Scientist: The target is an HTH hxlR-type domain-containing protein, with this sequence: MAKARHSSFDCSPGCSVEAAISLIDGKWKCVILWHLLNEGTLRFNEIRKRIPSITQRMLTNQLRELEQDGIIHREVYPQVPPKVEYCLTDFGHSLEHILLALKSWGDAHIDQFGKITSVE

The starting minibinder is: GPEEERELQAEDIVLMATDAVYDEVRERGLTMDFEEFRQAYRRYFRRNGMGLGLDEAEAFFDEMERRARAQ

This is the structural model for those sequences.
């Protein structure tokens, strides 16, 4: 259950954009959310393997912030060995259109980002 | 720029270690009871020199055992 994350909105009319950005900014949050959107549920190391550049410390911090903001859910299965998985909440799924638009924009303009490691 | 360095909380370390041991058990194809898992986890902490979390790890294990028995 997410706390009232925006009980402190006290800014000008642009505040909702700033608030929305604050939930998904950070170097890797949108990339993490993209993988959870596509895969449904992943363990920590499964996410890390999909983002080779991310450090364990950064992934841990990003996941904690996303959980604290109510965007992802951490599920703990009390079994042996214990299993811990992450998935999007309903609130997290509400970002789907934004994530898809970001992907579409990236796809449409990838040639303008200069040469990336793609084969030519 | 310098890497963003944030102090990990003990809970985060416990969950990372739990996932690493999960992978180790899965790769070895072993069945493991809760005490064997505790010992594997303690070895992980020892091997990796992690500064926080043994008391938190033990509390986590106690809770997982309690929840598993309740099922």
């Amino acid at each position: 259950m997410a706390k009232a994350r925006h009980s402190s909105f006290d800014c000008s009319p642009g505040c909702s954009v700033e608030a929305a950005i604050s939930l998904i900014d950070g170097k890797w949050k949108c990339v993490i959310l993209w993988h959870l959107l596509n895969e449904g549920t992943l363990r920590f190391n499964e996410i890390r393997k999909r983002i080779p550049s991310i450090t364990q410390r950064m992934l841990t911090n990003q996941l904690r912030e996303l959980e604290q903001d109510g965007i992802i859910h951490r599920e703990v299965y009390p079994q042996v060995p214990p299993k811990v998985e992450y998935c999007l909440t309903d609130f997290g799924h509400s970002l789907e259109h934004i994530l898809l638009a970001l992907k579409s924009w990236g796809d449409a303009h990838i040639d303008q980002f200069g040469k990336i490691t793609s084969v030519e | 720029g310098p890497e963003e360095e944030r102090e990990l909380q003990a809970e985060d370390i416990v969950l990372m270690a739990t996932d690493a041991v999960y992978d180790e058990v899965r790769e070895r194809g072993l069945t493991m009871d809760f005490e064997e898992f505790r010992q594997a986890y303690r070895r992980y902490f020892r091997r990796n020199g992690m500064g926080l979390g043994l008391d938190e790890a033990e509390a986590f294990f106690d809770e997982m055992e309690r929840r598993a028995r309740a099922q």

Colleague: Every structure here, and every verdict on binding, is computed rather than measured.

Scientist: Binder Asp12, in helix 1, touches target Thr60 and forms a salt bridge with Arg64. True or false: aspartate 12 to alanine strengthens predicted binding.

Colleague: True, predicted binding improves, and this mutant becomes the parent for further substitutions. Ala12 touches target Gln56, while binder Glu11 takes over Thr60 and Arg64. A small side chain may let the helix settle better, although binder Arg6 loses its salt bridge to target Glu65.

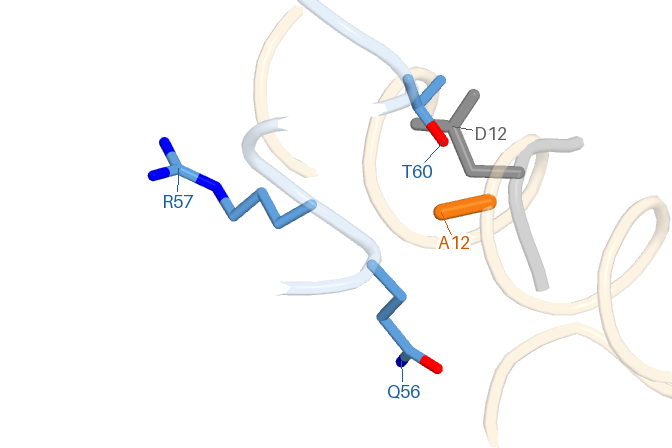
Aspartate 12 to alanine near target Gln56, Arg57 and Thr60, with the old binder overlaid on the new pose, the old side chain gray, the new orange and target residues blue. Throughout, dashed lines are the polar contacts of just the one model drawn; a bond that most other predictions lack is treated as absent in the text.

Scientist: Binder Phe37, in helix 2, lies against target Val80, Pro81 and Pro82. Is phenylalanine 37 to valine better, worse or the same as the parent?

Colleague: Far better in the predictions, making it the new parent. Val37 keeps Val80 and Pro81. Elsewhere, binder Gln9 gains a hydrogen bond to target Gln56, and binder Ala12 and Met16 reach target Phe44 and Asn45, respectively. Less bulk beside the proline-rich loop probably helps helix 1 seat itself.

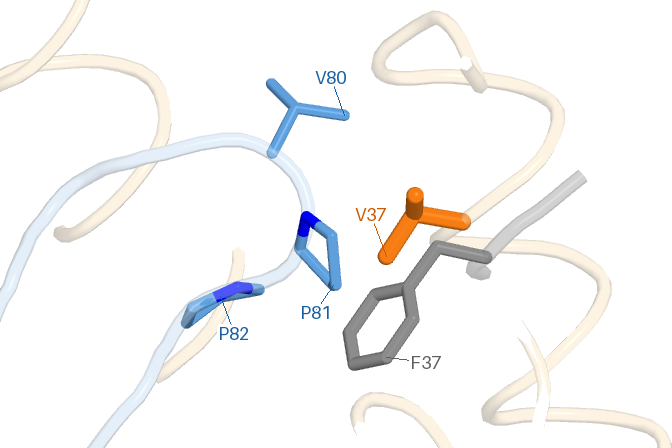
Phenylalanine 37 to valine beside target Val80, Pro81 and Pro82.

Scientist: Besides that bond to target Gln56, binder Gln9 touches target Arg57. Give me a call on glutamine 9 to serine: keep, cut or indifferent?

Colleague: Cut; modelled binding worsens sharply. Serine hydrogen-bonds to Arg57 instead, and binder Leu8, Glu11 and Ala12 all lose contacts. It may be too short to reach Gln56.

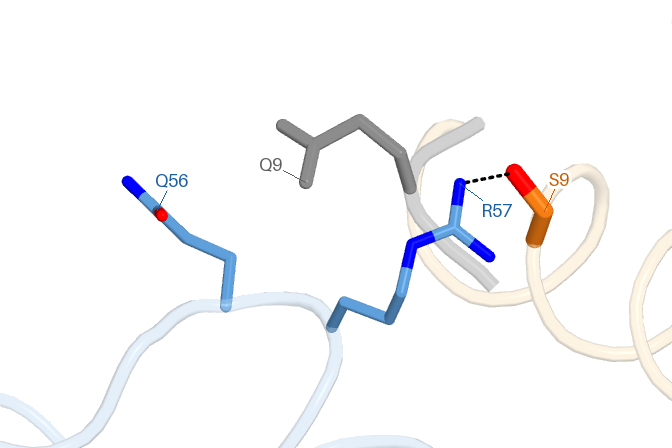
Glutamine 9 to serine with target Gln56 and Arg57.

Scientist: Binder Met64, in helix 3, nestles against target Val76, Pro78 and Pro82. True or false: methionine 64 to phenylalanine strengthens predicted binding.

Colleague: False; predicted binding gets much weaker. The ring keeps Val76 and Pro82 but loses Pro78, and binder Phe60 slips off target Val76. A rigid ring likely follows this surface less well than flexible methionine.

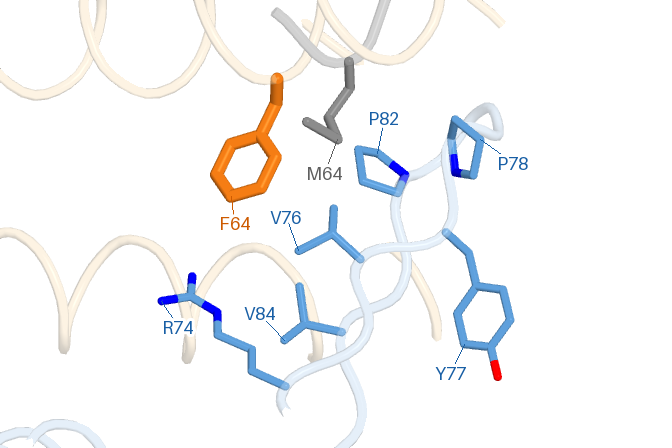
Methionine 64 to phenylalanine near target Val76, Pro78 and Pro82.

Scientist: Binder Asp19 forms a salt bridge with target Arg43 and hydrogen-bonds to the backbone of target Phe44 and Asn45. Is aspartate 19 to arginine better, worse or the same?

Colleague: Far worse, by prediction. No reliable bound arrangement emerges, so the new contacts are unknown. Arginine presumably brings positive charge up to Arg43 and cannot accept hydrogen bonds from the backbone as aspartate can.

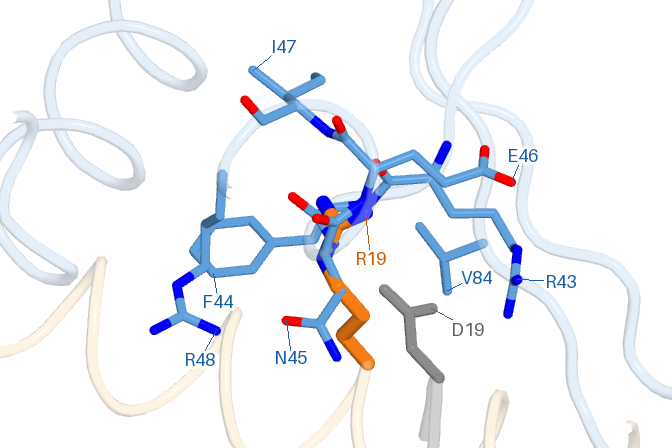
Aspartate 19 to arginine, superimposed on the parent's pose, near target Arg43, Phe44 and Asn45.

Scientist: Binder Glu11 touches target Thr60 and pairs with Arg64 and Arg74. Keep, cut or indifferent on glutamate 11 to glutamine?

Colleague: Cut; computed binding worsens. Glutamine hydrogen-bonds to Arg64, but the salt bridges disappear. Since the shape is similar, the negative charge is probably what matters.

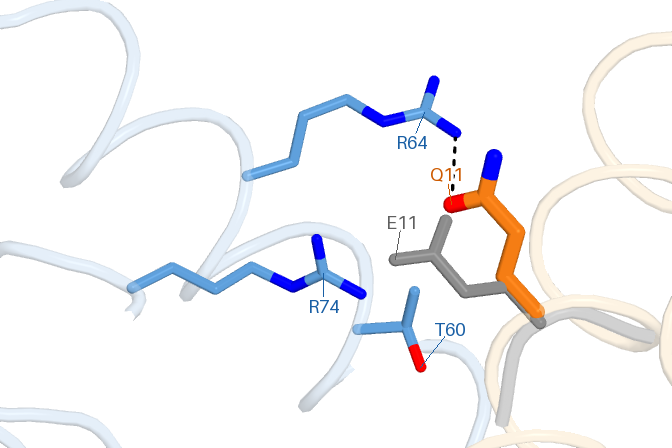
Glutamate 11 to glutamine with target Thr60, Arg64 and Arg74.

Scientist: Binder Leu15 rests on target Phe44 and Val84. True or false: leucine 15 to arginine improves predicted binding.

Colleague: False; expected binding falls steeply. Arginine touches target Phe44 and Thr60 and hydrogen-bonds to Tyr86, but leaves Val84 and sits near Arg74. Charge repulsion and a poorer hydrophobic fit likely outweigh the new bond.

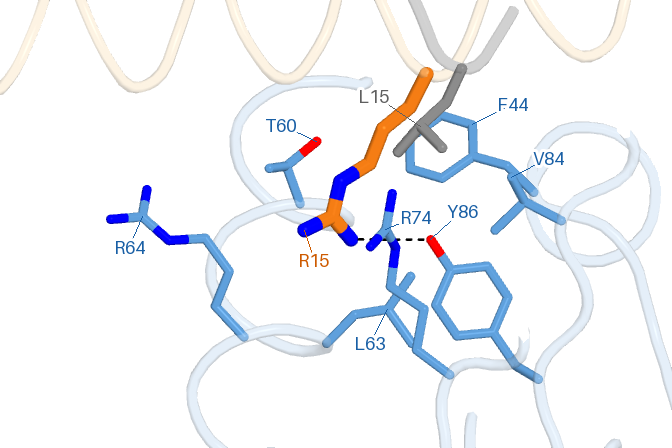
Leucine 15 to arginine among target Phe44, Thr60, Arg74, Val84 and Tyr86.

Scientist: Against that same patch, is leucine 15 to methionine better, worse or the same?

Colleague: About the same in the predictions, so leucine stays. Methionine also touches target Phe44 and Val84, suggesting that another hydrophobic side chain of similar size can serve.

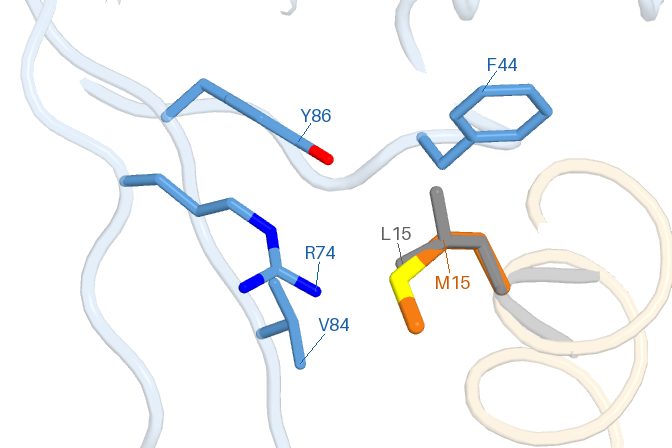
Leucine 15 to methionine beside target Phe44 and Val84.

Scientist: Binder Phe60, in helix 3, covers target Val76, Pro82 and Val84. Your call on phenylalanine 60 to lysine: keep, cut or indifferent?

Colleague: Cut; modelled binding is far weaker. Lysine finds no lasting contact, and binder Met64 loses target Val76 and Pro78. The ring seems to hold a hydrophobic cluster together in a way a charged chain cannot.

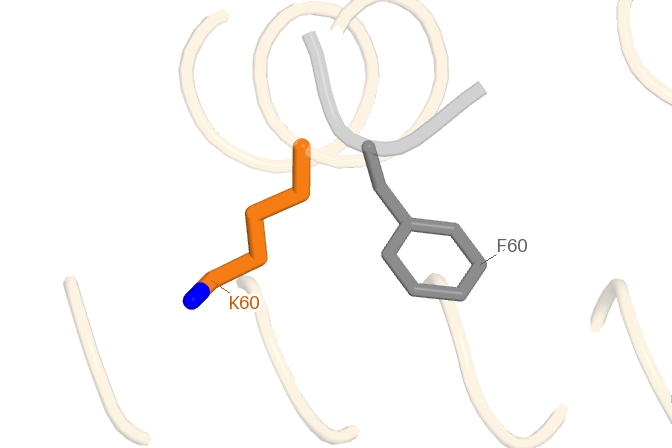
Phenylalanine 60 to lysine, with the old binder overlaid on the new pose and no target residue near enough to draw.

Scientist: Binder Arg67 leans on target Pro78. True or false: arginine 67 to isoleucine strengthens predicted binding.

Colleague: False; predicted binding is essentially unchanged, and arginine stays. Isoleucine meets Pro78 too, so that contact apparently needs no charge.

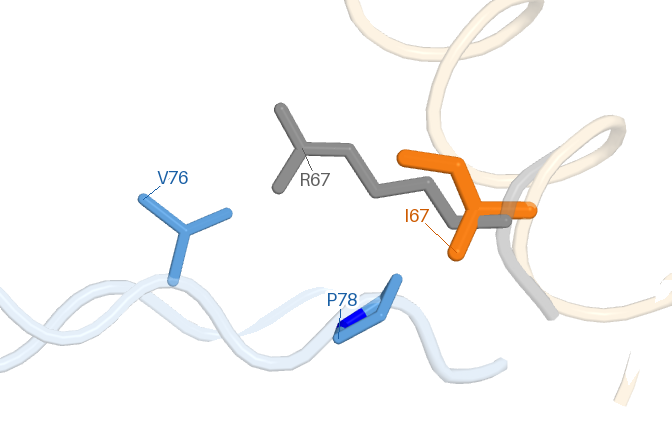
Arginine 67 to isoleucine near target Val76 and Pro78.

Scientist: Met32, in a binder loop, only grazes target Val80. Is methionine 32 to tyrosine better, worse or the same?

Colleague: About the same, as computed, so the parent stands. Tyrosine also just brushes Val80, probably too lightly for its ring to add anything.

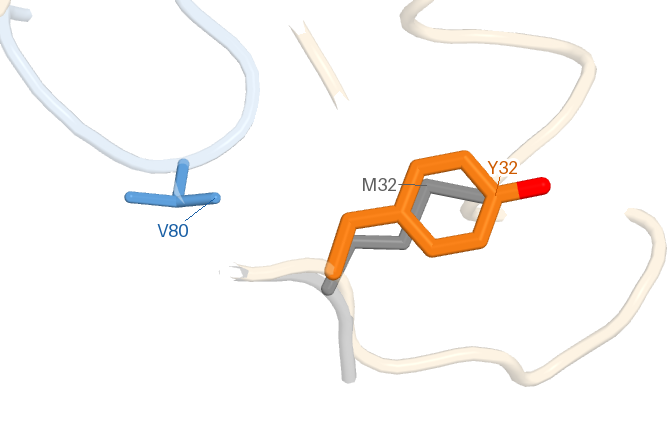
Methionine 32 to tyrosine near target Val80.

Scientist: Next door, binder Asp33 hardly reaches target Val80. Keep, cut or indifferent on aspartate 33 to leucine?

Colleague: Cut; predicted binding worsens. Leucine's contact with Val80 is equally marginal, so the contacts don't explain the loss.

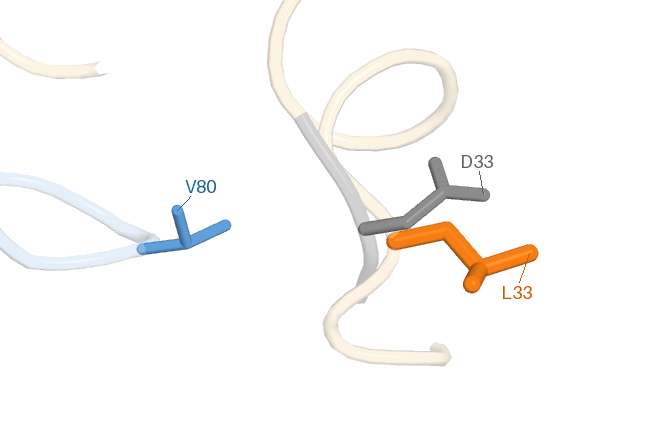
Aspartate 33 to leucine near target Val80.

Scientist: Consider glutamine 9 to tyrosine, alanine 12 to tryptophan and methionine 64 to phenylalanine together. In the parent, Gln9 meets target Gln56 and Arg57, Ala12 meets target Phe44 and Gln56, and Met64 meets target Val76, Pro78 and Pro82. True or false: this mutant is predicted to bind better.

Colleague: False; computed binding is much weaker. Tyr9 has no stable partner, Trp12 touches target Gln56 and Thr60, and Phe64 trades target Val76 for Gln79. Added bulk may spoil the fit. Phe64 is harmful alone, but the other substitutions' shares are unknown.

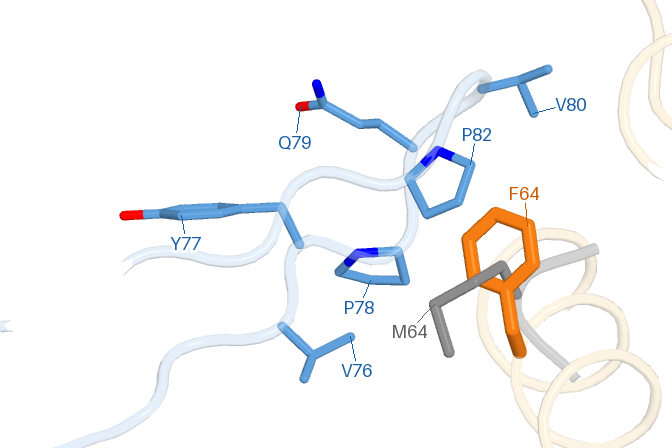
Methionine 64 to phenylalanine in the combined mutant, near target Val76, Pro78, Gln79 and Pro82.

Scientist: Binder Met16 fits among target Phe44, Asn45, Arg48 and Gln56, with a backbone hydrogen bond to Asn45. Is methionine 16 to phenylalanine better, worse or the same?

Colleague: Far worse in the predictions. The ring keeps those neighbours but the hydrogen bond goes, and binder Gln9, Ala12 and Leu15 lose contacts. Its rigid bulk may nudge helix 1 out of place.

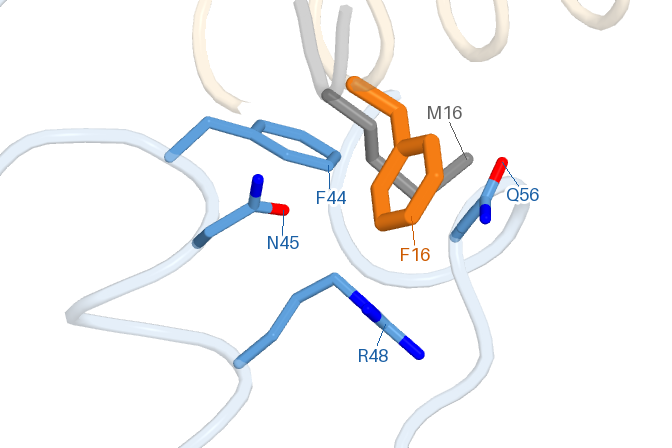
Methionine 16 to phenylalanine among target Phe44, Asn45, Arg48 and Gln56.

Scientist: Binder Arg26 has no consistent target contact in the parent. Give me a call on arginine 26 to lysine: keep, cut or indifferent?

Colleague: Indifferent; modelled binding is flat, and arginine stays. Lysine has the same charge and also lacks a partner, which probably explains it.

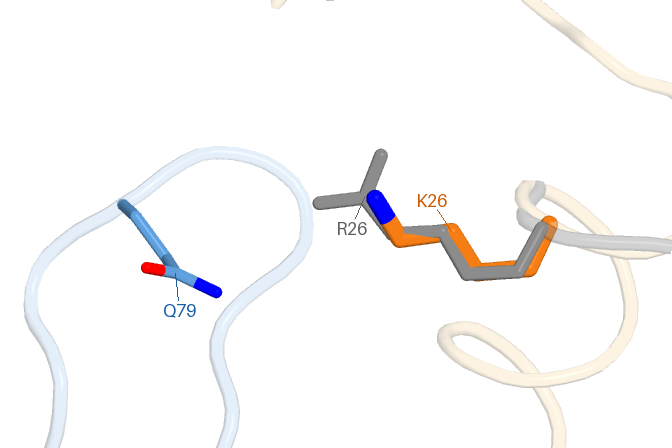
Arginine 26 to lysine with target Gln79.

Scientist: Binder Glu5 touches target Arg57, binder Met32 skims target Val80, and binder Phe61 rests on target Pro82. True or false: combining glutamate 5 to glutamine, methionine 32 to leucine and phenylalanine 61 to leucine strengthens predicted binding.

Colleague: True, predicted binding improves, and this becomes the parent. Each new residue keeps the old one's partner, while binder Thr18 loses target Pro82 and binder Val37 loses target Val80. These contacts don't account for the gain, and no single substitution can take the credit.

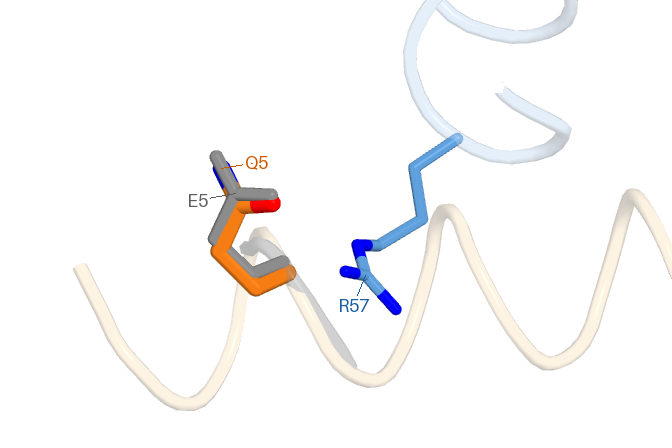
Glutamate 5 to glutamine beside target Arg57.

Scientist: Now binder Gln5 touches target Arg57, binder Thr31 has no regular partner, and binder Asp33 grazes target Val80. Is glutamine 5 to glutamate, with threonine 31 to valine and aspartate 33 to threonine, better, worse or the same?

Colleague: About the same, by prediction, so the parent stays. Glu5 touches target Arg57, Val31 stays unengaged, and Thr33 brushes target Val80. This hints that Gln5 is dispensable, though opposing effects could cancel.

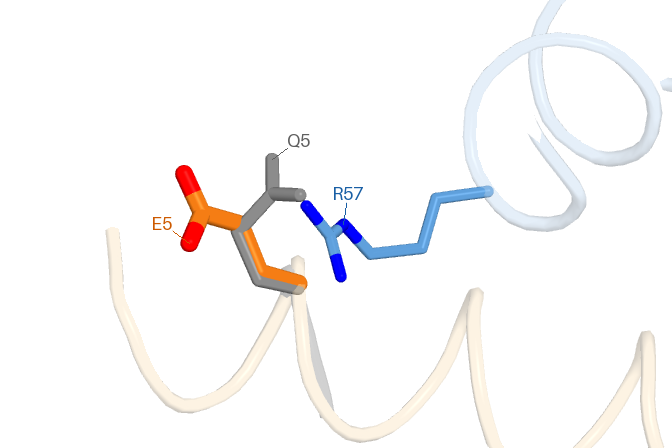
Glutamine 5 to glutamate beside target Arg57.

Scientist: Which design ranks best overall?

Colleague: The current parent, with Gln5, Ala12, Leu32, Val37 and Leu61, is predicted to bind far better than the start. Its sequence is: GPEEQRELQAEAIVLMATDAVYDEVRERGLTLDFEEVRQAYRRYFRRNGMGLGLDEAEAFLDEMERRARAQ

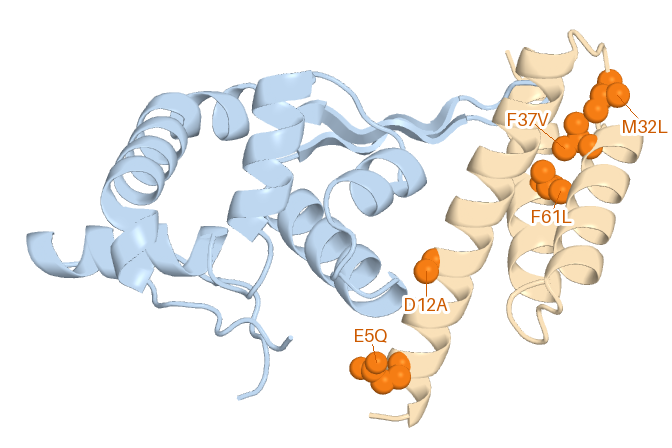
The final complex, with the target pale blue, the binder pale orange and side chains that differ from the start as orange spheres.

Scientist: What does this target want from a binder?

Colleague: The predictions favor acidic residues on helix 1: Glu11 facing target Arg64 and Arg74, and Asp19 facing target Arg43 and the adjoining backbone. Between them, around target Phe44, they favor a small alanine at binder position 12, leucine or methionine at 15, and methionine at 16. Glutamine suits binder position 9, near target Gln56 and Arg57. Against the target's hydrophobic stretch from Val76 to Val84, they favor the binder's compact Val37, aromatic Phe60 and flexible Met64.

Binder positions 26, 32 and 67 tolerate the substitutions tried. The predictions argue against positive charge at 15, 19 or 60, removing the charge at 11, serine at 9, leucine at 33, and phenylalanine at 16, 37 or 64.